# Shaping a nanobody against alpha-ribazole phosphatase

The starting design is a 123-residue nanobody modelled against alpha-ribazole phosphatase from Eubacteriales. Every structure and binding outcome here comes from computation, with no experiment behind it.

Target sequence: MLKLYLIRHGETDLNKPGIFFGNKDVGLNQIGKKQSEELEKAMDNIELDVIISSPLRRCIETAKGIASRKGLVINVFDELREMDFGLWEGYHYDDVARLYPDEWKKGMEDWRSMHPTNGECFKDFYSRVCNAIRTIIESYDGKNVALITHVGCMRVIVSDLLGLKEEGFWNFYFEHGKYSLLEIEEGHCTIRKINCL

Starting binder: EVQLVESGGGVVQPGGSLRLSCAASGFSFEYTQNYWYRQAAGIERELIASISTNGKTSYVDSVKGRFTISRDNSENTMYLQMNSLRAEDTGLYYCAAKPGRLPAWFSEPFQYWGQGTLVTVSS

Predicted starting complex, target first:
Amino acid sequence: MLKLYLIRHGETDLNKPGIFFGNKDVGLNQIGKKQSEELEKAMDNIELDVIISSPLRRCIETAKGIASRKGLVINVFDELREMDFGLWEGYHYDDVARLYPDEWKKGMEDWRSMHPTNGECFKDFYSRVCNAIRTIIESYDGKNVALITHVGCMRVIVSDLLGLKEEGFWNFYFEHGKYSLLEIEEGHCTIRKINCL
Amino acid sequence: EVQLVESGGGVVQPGGSLRLSCAASGFSFEYTQNYWYRQAAGIERELIASISTNGKTSYVDSVKGRFTISRDNSENTMYLQMNSLRAEDTGLYYCAAKPGRLPAWFSEPFQYWGQGTLVTVSS
Repeated sequence: MLKLYLIRHGETDLNKPGIFFGNKDVGLNQIGKKQSEELEKAMDNIELDVIISSPLRRCIETAKGIASRKGLVINVFDELREMDFGLWEGYHYDDVARLYPDEWKKGMEDWRSMHPTNGECFKDFYSRVCNAIRTIIESYDGKNVALITHVGCMRVIVSDLLGLKEEGFWNFYFEHGKYSLLEIEEGHCTIRKINCL
Repeated sequence: EVQLVESGGGVVQPGGSLRLSCAASGFSFEYTQNYWYRQAAGIERELIASISTNGKTSYVDSVKGRFTISRDNSENTMYLQMNSLRAEDTGLYYCAAKPGRLPAWFSEPFQYWGQGTLVTVSS
């Protein structure tokens, strides 16, 4: 059995309503740092064998306190980066709609067909995260794993592991600096906890 | 900042008509699902009409055929045309807007609310 502690990074200054970002490499703001401190305290009594993180600063910074307290290294997985929004990065959706109207219209008609210029199409993002989580499950069976990543990745992971496919992406919301516990055994996933401290 | 402001409420006789408006600032109605709710005194707020991001409308039975929801994206305003008004239509009318999936990609499901406008149907 794999015990997987999914963690959304702490808050950043770009986590504002309607702002797209994924590839922009911002660190935690003061609220995010406090969230990270609360998270590491909440996890003091949880045994961990492995810490895996997205390479982006906001995830690494969230993982650092846990890693230090547990005496563990942070294993970086590039495939756990947030969706790359390309030319949409840093813009509010009203600005995206004005600047890239054809891309915006296509995504509004079918969110799964979203493909920002110089970014990822949603289907490629979905696929790379699914491949990453299956590699992690194969590599760390029998371990207690903390996985620090982004809300988009966590939605893909849960949707895939529960067999909900792409449509399940919208069934779950994960809060900054909190953990959710998944137990995975013989291809079966059980959600034990969601948005915990 | 996000704001919804209702207007057009008032006193009207049974059988009369009113047109409510809801003006949005800080976001575009074009990319939202929009709703009208009403609340009679002592009763929970109820959804009465909706219009989706692609323009599909829905109504509760009690207003179907009498009320029409519409949206003018160029004015960033939503409307509720209320015809054949009845005493039971008296109440506070609230507009609400819920951002679509792209606008709310990273957010929990949320809904913006107006302050409400009073409609009184009496002789």

Numbering runs sequentially along each chain, without an antibody scheme. The binder leans mainly on CDR3. Its L102 and P103 rest on target W104 and M108, while its W105 and F106 lie among nonpolar residues including target F20 and F85. Binder Y31 in CDR1 and T53 in CDR2 also touch target M108. Each trial alters the baseline, the best design so far.

## CDR3 and the neighbouring CDR1

Problem 1. Does A104W/F106Y weaken or strengthen the predicted association with the target?

Solution. It weakens it. Binder A104 only grazes target W170, while binder F106 lies against target F20, E82, F85 and V151. With both enlarged, the binder has no reliable placement. Crowding is plausible, but neither replacement can be blamed alone.

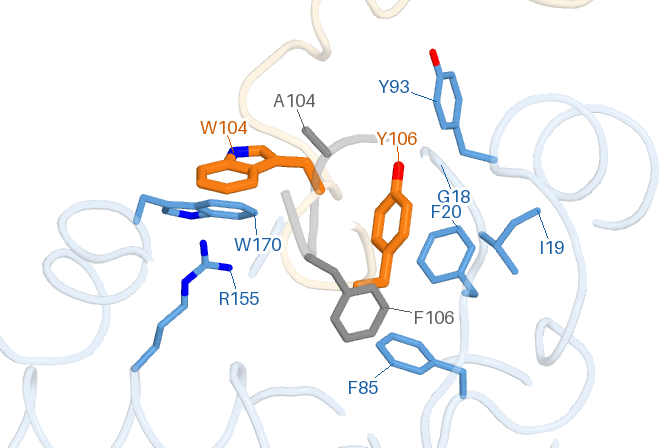
A104W/F106Y near target F20, F85 and W170, with old side chains gray, new ones orange and target residues blue. These views use one predicted model apiece and draw its polar contacts as dashes; the description keeps to bonds found in a majority of the models.

Problem 2. Would P103A strengthen the binder's grip?

Solution. No, predicted binding stays roughly where it was. Alanine keeps proline's contacts with target Y93 and W104 but loses M108. Other contacts come and go, including a new hydrogen bond from the binder's S28 backbone to target D94. The proline ring seems dispensable, but the baseline stands.

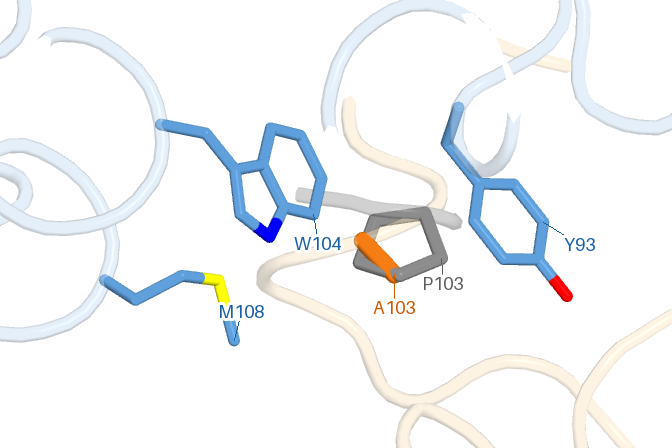
P103A beside target Y93, W104 and M108.

Problem 3. In which direction does S28F push predicted binding?

Solution. Downward. Binder S28, in CDR1, brushes target Y93 and D94, and with phenylalanine the model finds no convincing arrangement. A bulky nonpolar ring may fit poorly beside the charged aspartate.

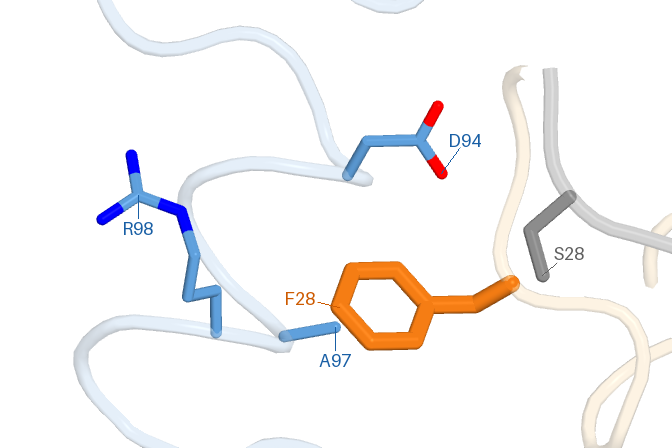
S28F with target D94, A97 and R98.

Problem 4. How does predicted affinity change with F106R?

Solution. It falls steeply. Binder F106 sits among target F20, F85 and V151, and the arginine variant cannot be placed with confidence. Although target E82 is nearby, burying a positive charge in such oily surroundings probably costs too much.

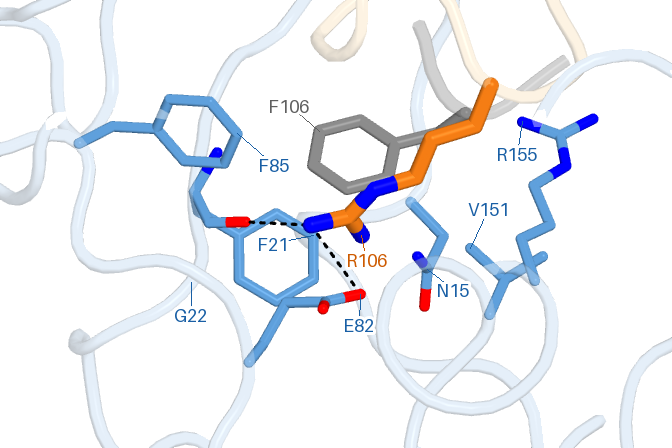
F106R with target F21, E82, F85, V151 and R155.

Problem 5. Does Q111V weaken or strengthen the modelled association?

Solution. It does neither. Neither glutamine nor valine holds a lasting target contact from this CDR3 position, and binder P103 leaves target M108 at no evident cost. The starting design remains the baseline.

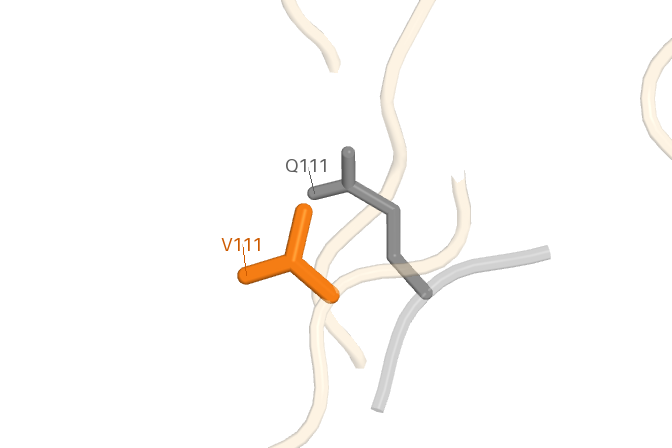
Q111V, with no target residue close enough to draw.

## The nonpolar pocket and the CDR1 edge

Problem 6. Would W105F tighten the binder's hold?

Solution. Yes, it strengthens predicted binding and joins the baseline. Phenylalanine keeps tryptophan's contacts with target F85, W111, M114, F122, F169 and W170, giving up target F20 and a backbone hydrogen bond to target R155. Among other shifts, binder S28 gains hydrogen bonds to target D94. The smaller ring may let the binder settle more comfortably.

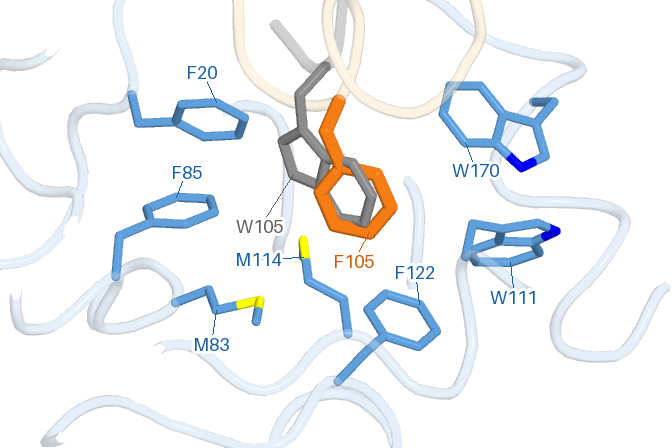
W105F among target F85, W111, M114, F122 and W170.

Problem 7. Which way does F27Y move computed binding?

Solution. Downward. Either ring at this CDR1 position only skims target Y93 and D94. The contacts do not explain why the added hydroxyl hurts.

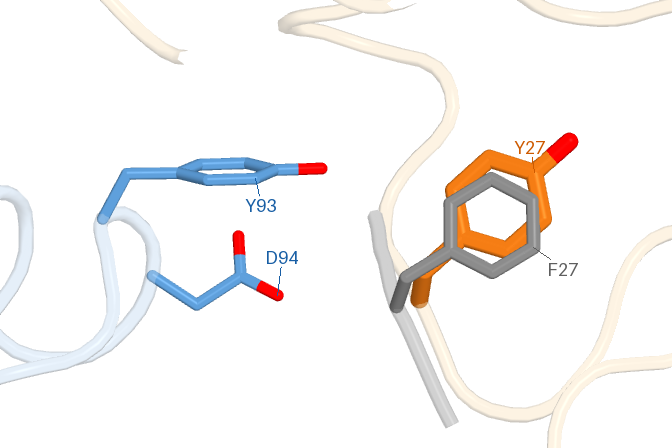
F27Y near target Y93 and D94.

Problem 8. What happens to predicted affinity with F105L?

Solution. It rises, and leucine is carried forward. Binder L105 loses target F85 but still meets target W111, M114, F122, F169 and W170. Leucine thus ranks above phenylalanine, which ranks above tryptophan. The pocket appears to prefer a compact nonpolar side chain, even though its own lining is largely aromatic.

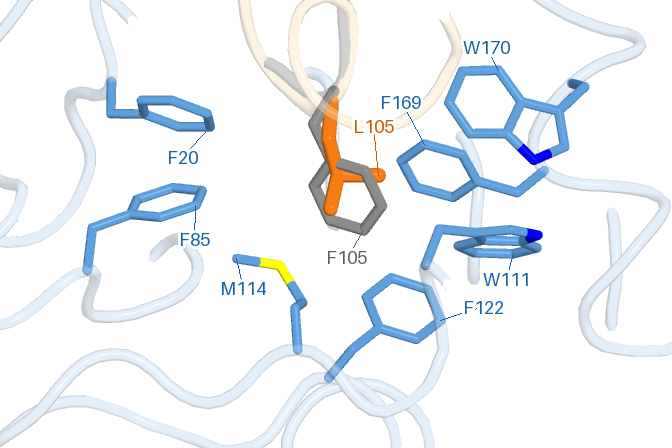
F105L among target F85, W111, F122, F169 and W170.

## The two flanks of CDR3

Problem 9. Is E108Y/P109K expected to weaken or strengthen the association?

Solution. It weakens it greatly in the prediction. In this baseline, binder E108 forms a salt bridge with target R8 and hydrogen bonds with target N15, Y173 and H176, while binder P109 rests on target Y173. The variant has no dependable bound position. Losing the carboxylate's network is a likely cause, though this trial cannot separate the two replacements.

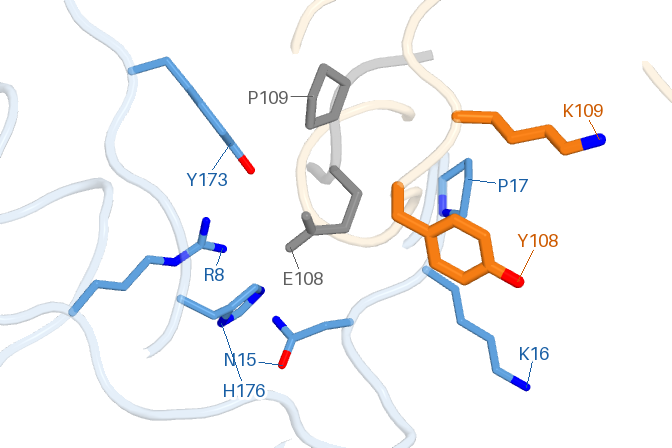
E108Y/P109K laid onto the earlier design's pose, with target R8, N15, Y173 and H176.

Problem 10. Would L102V improve the grip?

Solution. No, it weakens the predicted grip. Leucine spans target W104, G107, M108 and M114, whereas valine touches target M108 and W111. Binder Y31 gains a hydrogen bond to target W104, but binder S28 and E108 lose bonds to target D94 and N15, respectively. Valine, shorter and branched nearer the backbone, probably covers this patch less well.

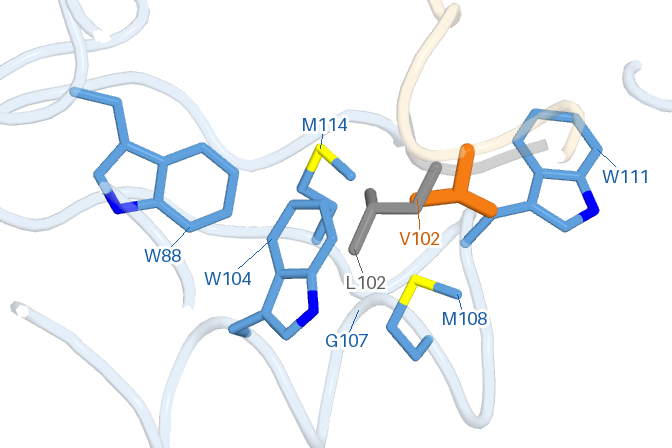
L102V with target W104, G107, M108, W111 and M114.

Problem 11. In which direction does S107D push modelled binding?

Solution. Downward. Aspartate keeps serine's hydrogen bond to the backbone of target G18, but its packing shifts from G18 to target P17. Binder L105 gains contacts, while binder E108 loses touch with target N15 and K16. A second negative charge may unsettle the adjacent glutamate.

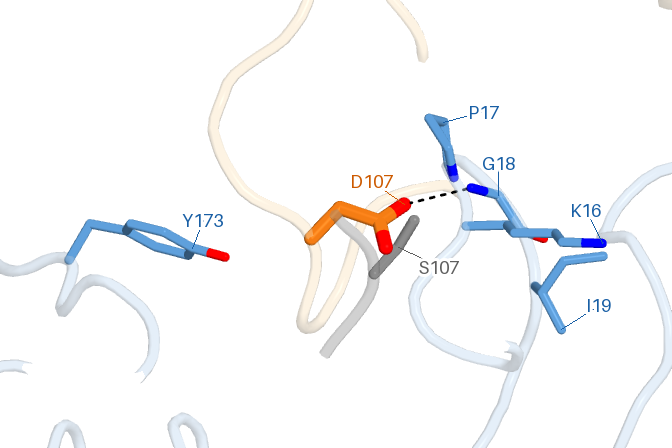
S107D beside target K16, P17, G18 and I19.

Problem 12. How does predicted affinity respond to P103V?

Solution. It holds steady, so the baseline keeps proline. Valine lies on the same target residues, Y93 and W104, and new contacts from binder R101 and L102 to target W111 bring no clear gain. As with alanine, a modest nonpolar side chain seems sufficient.

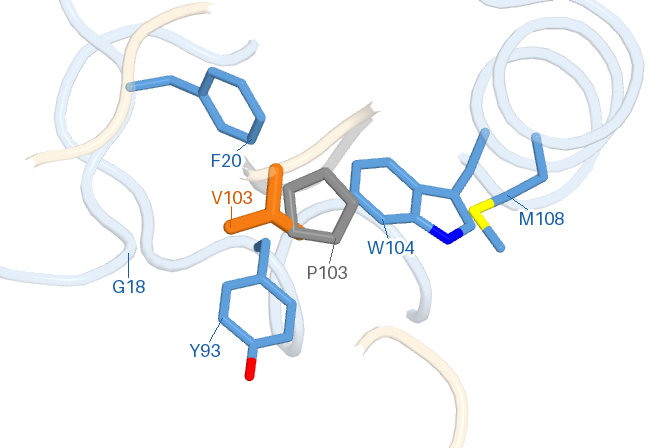
P103V beside target Y93, W104 and M108.

Problem 13. Does P109I weaken or strengthen the computed association?

Solution. It weakens it. Isoleucine still meets target Y173, but binder E108 leaves target K16 and P17, and binder F110 leaves target Y93. Proline restricts the backbone, which may help hold both neighbours in place.

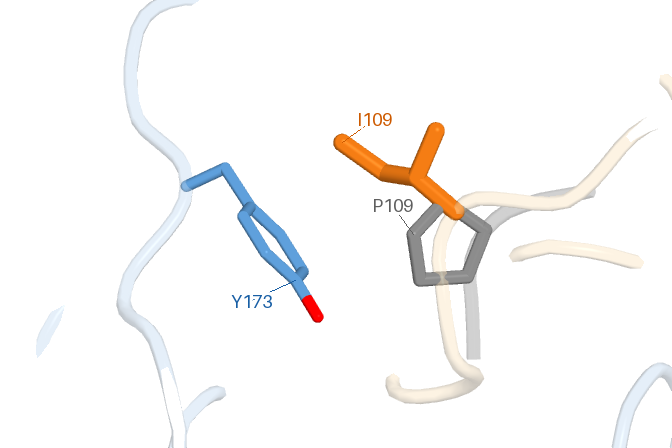
P109I next to target Y173.

Problem 14. Would P103V/F106A strengthen the grip on the target?

Solution. Yes, predicted binding strengthens, and both replacements enter the baseline. Binder V103 keeps the contacts with target Y93 and W104. Before the change, binder F106 reaches target residues including E82, M83, F85, F122 and F169; alanine instead lies along the target loop at G18, I19 and F20.

Because P103V alone is neutral on the same baseline, the gain points to F106A, possibly helped by valine. Removing the ring may ease crowding beside binder L105, which also uses target F122 and F169.

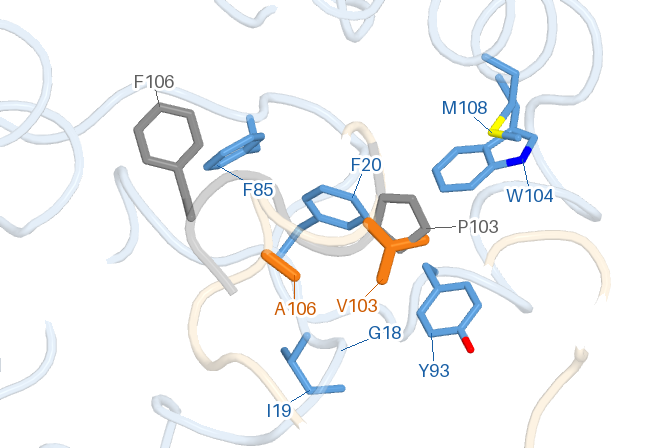
P103V/F106A with target G18, I19, F20, Y93 and W104.

Problem 15. Which way does R101F/E108L send predicted binding?

Solution. Sharply downward. Binder F101 preserves arginine's packing against target W111 and W170 but loses the salt bridge to target E167. Binder L108 moves to target P17, G18 and Y93, giving up glutamate's salt bridge to target R8 and its hydrogen bonds. New backbone bonds from binder A106 to target G18 and I19 apparently cannot compensate. Both replacements remove a charge pair, so their separate costs are unknown.

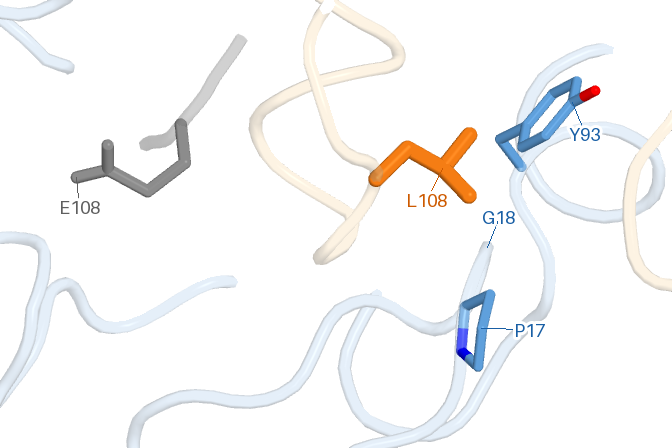
E108L near target P17, G18 and Y93, with the old binder laid onto the new pose.

## The whole interface

The best design is the variant from trial 14, carrying P103V/W105L/F106A relative to the start. Its predicted binding is far better than the starting design's, and its interface is modelled with confidence.

Final binder: EVQLVESGGGVVQPGGSLRLSCAASGFSFEYTQNYWYRQAAGIERELIASISTNGKTSYVDSVKGRFTISRDNSENTMYLQMNSLRAEDTGLYYCAAKPGRLVALASEPFQYWGQGTLVTVSS

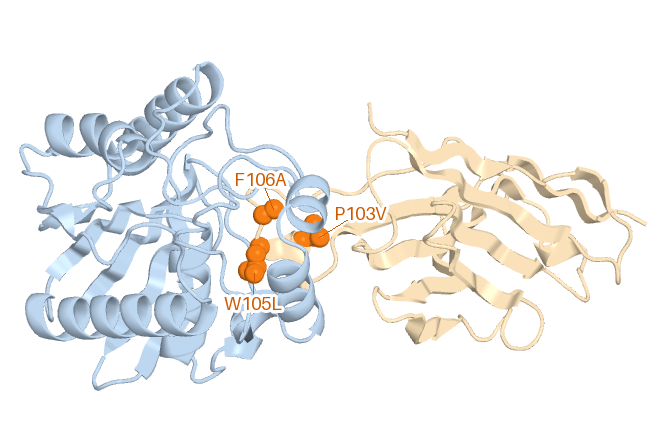
The final complex, with the target pale blue, the binder pale orange and the side chains of P103V/W105L/F106A as orange spheres.

The predictions favor a CDR3 with a nonpolar centre of moderate bulk. Binder position 102 does better with leucine than valine against target W104 and M108, and position 105 does best with leucine in the pocket around target F122, F169 and W170. Binder position 103 accepts proline, alanine or valine. Alongside that valine, position 106 favors alanine lying against the target loop from G18 to F20.

Around this centre, the predictions favor keeping matched charges: binder R101 with target E167, and binder E108 with target R8 and nearby hydrogen-bond partners. They also favor serine at binder positions 28 and 107, phenylalanine at 27 and proline at 109. The changes most worth avoiding, judged by computed binding, are arginine at 106 and the paired replacements that remove binder E108. Added bulk at binder position 28, or at 104 and 106 together, is also disfavored.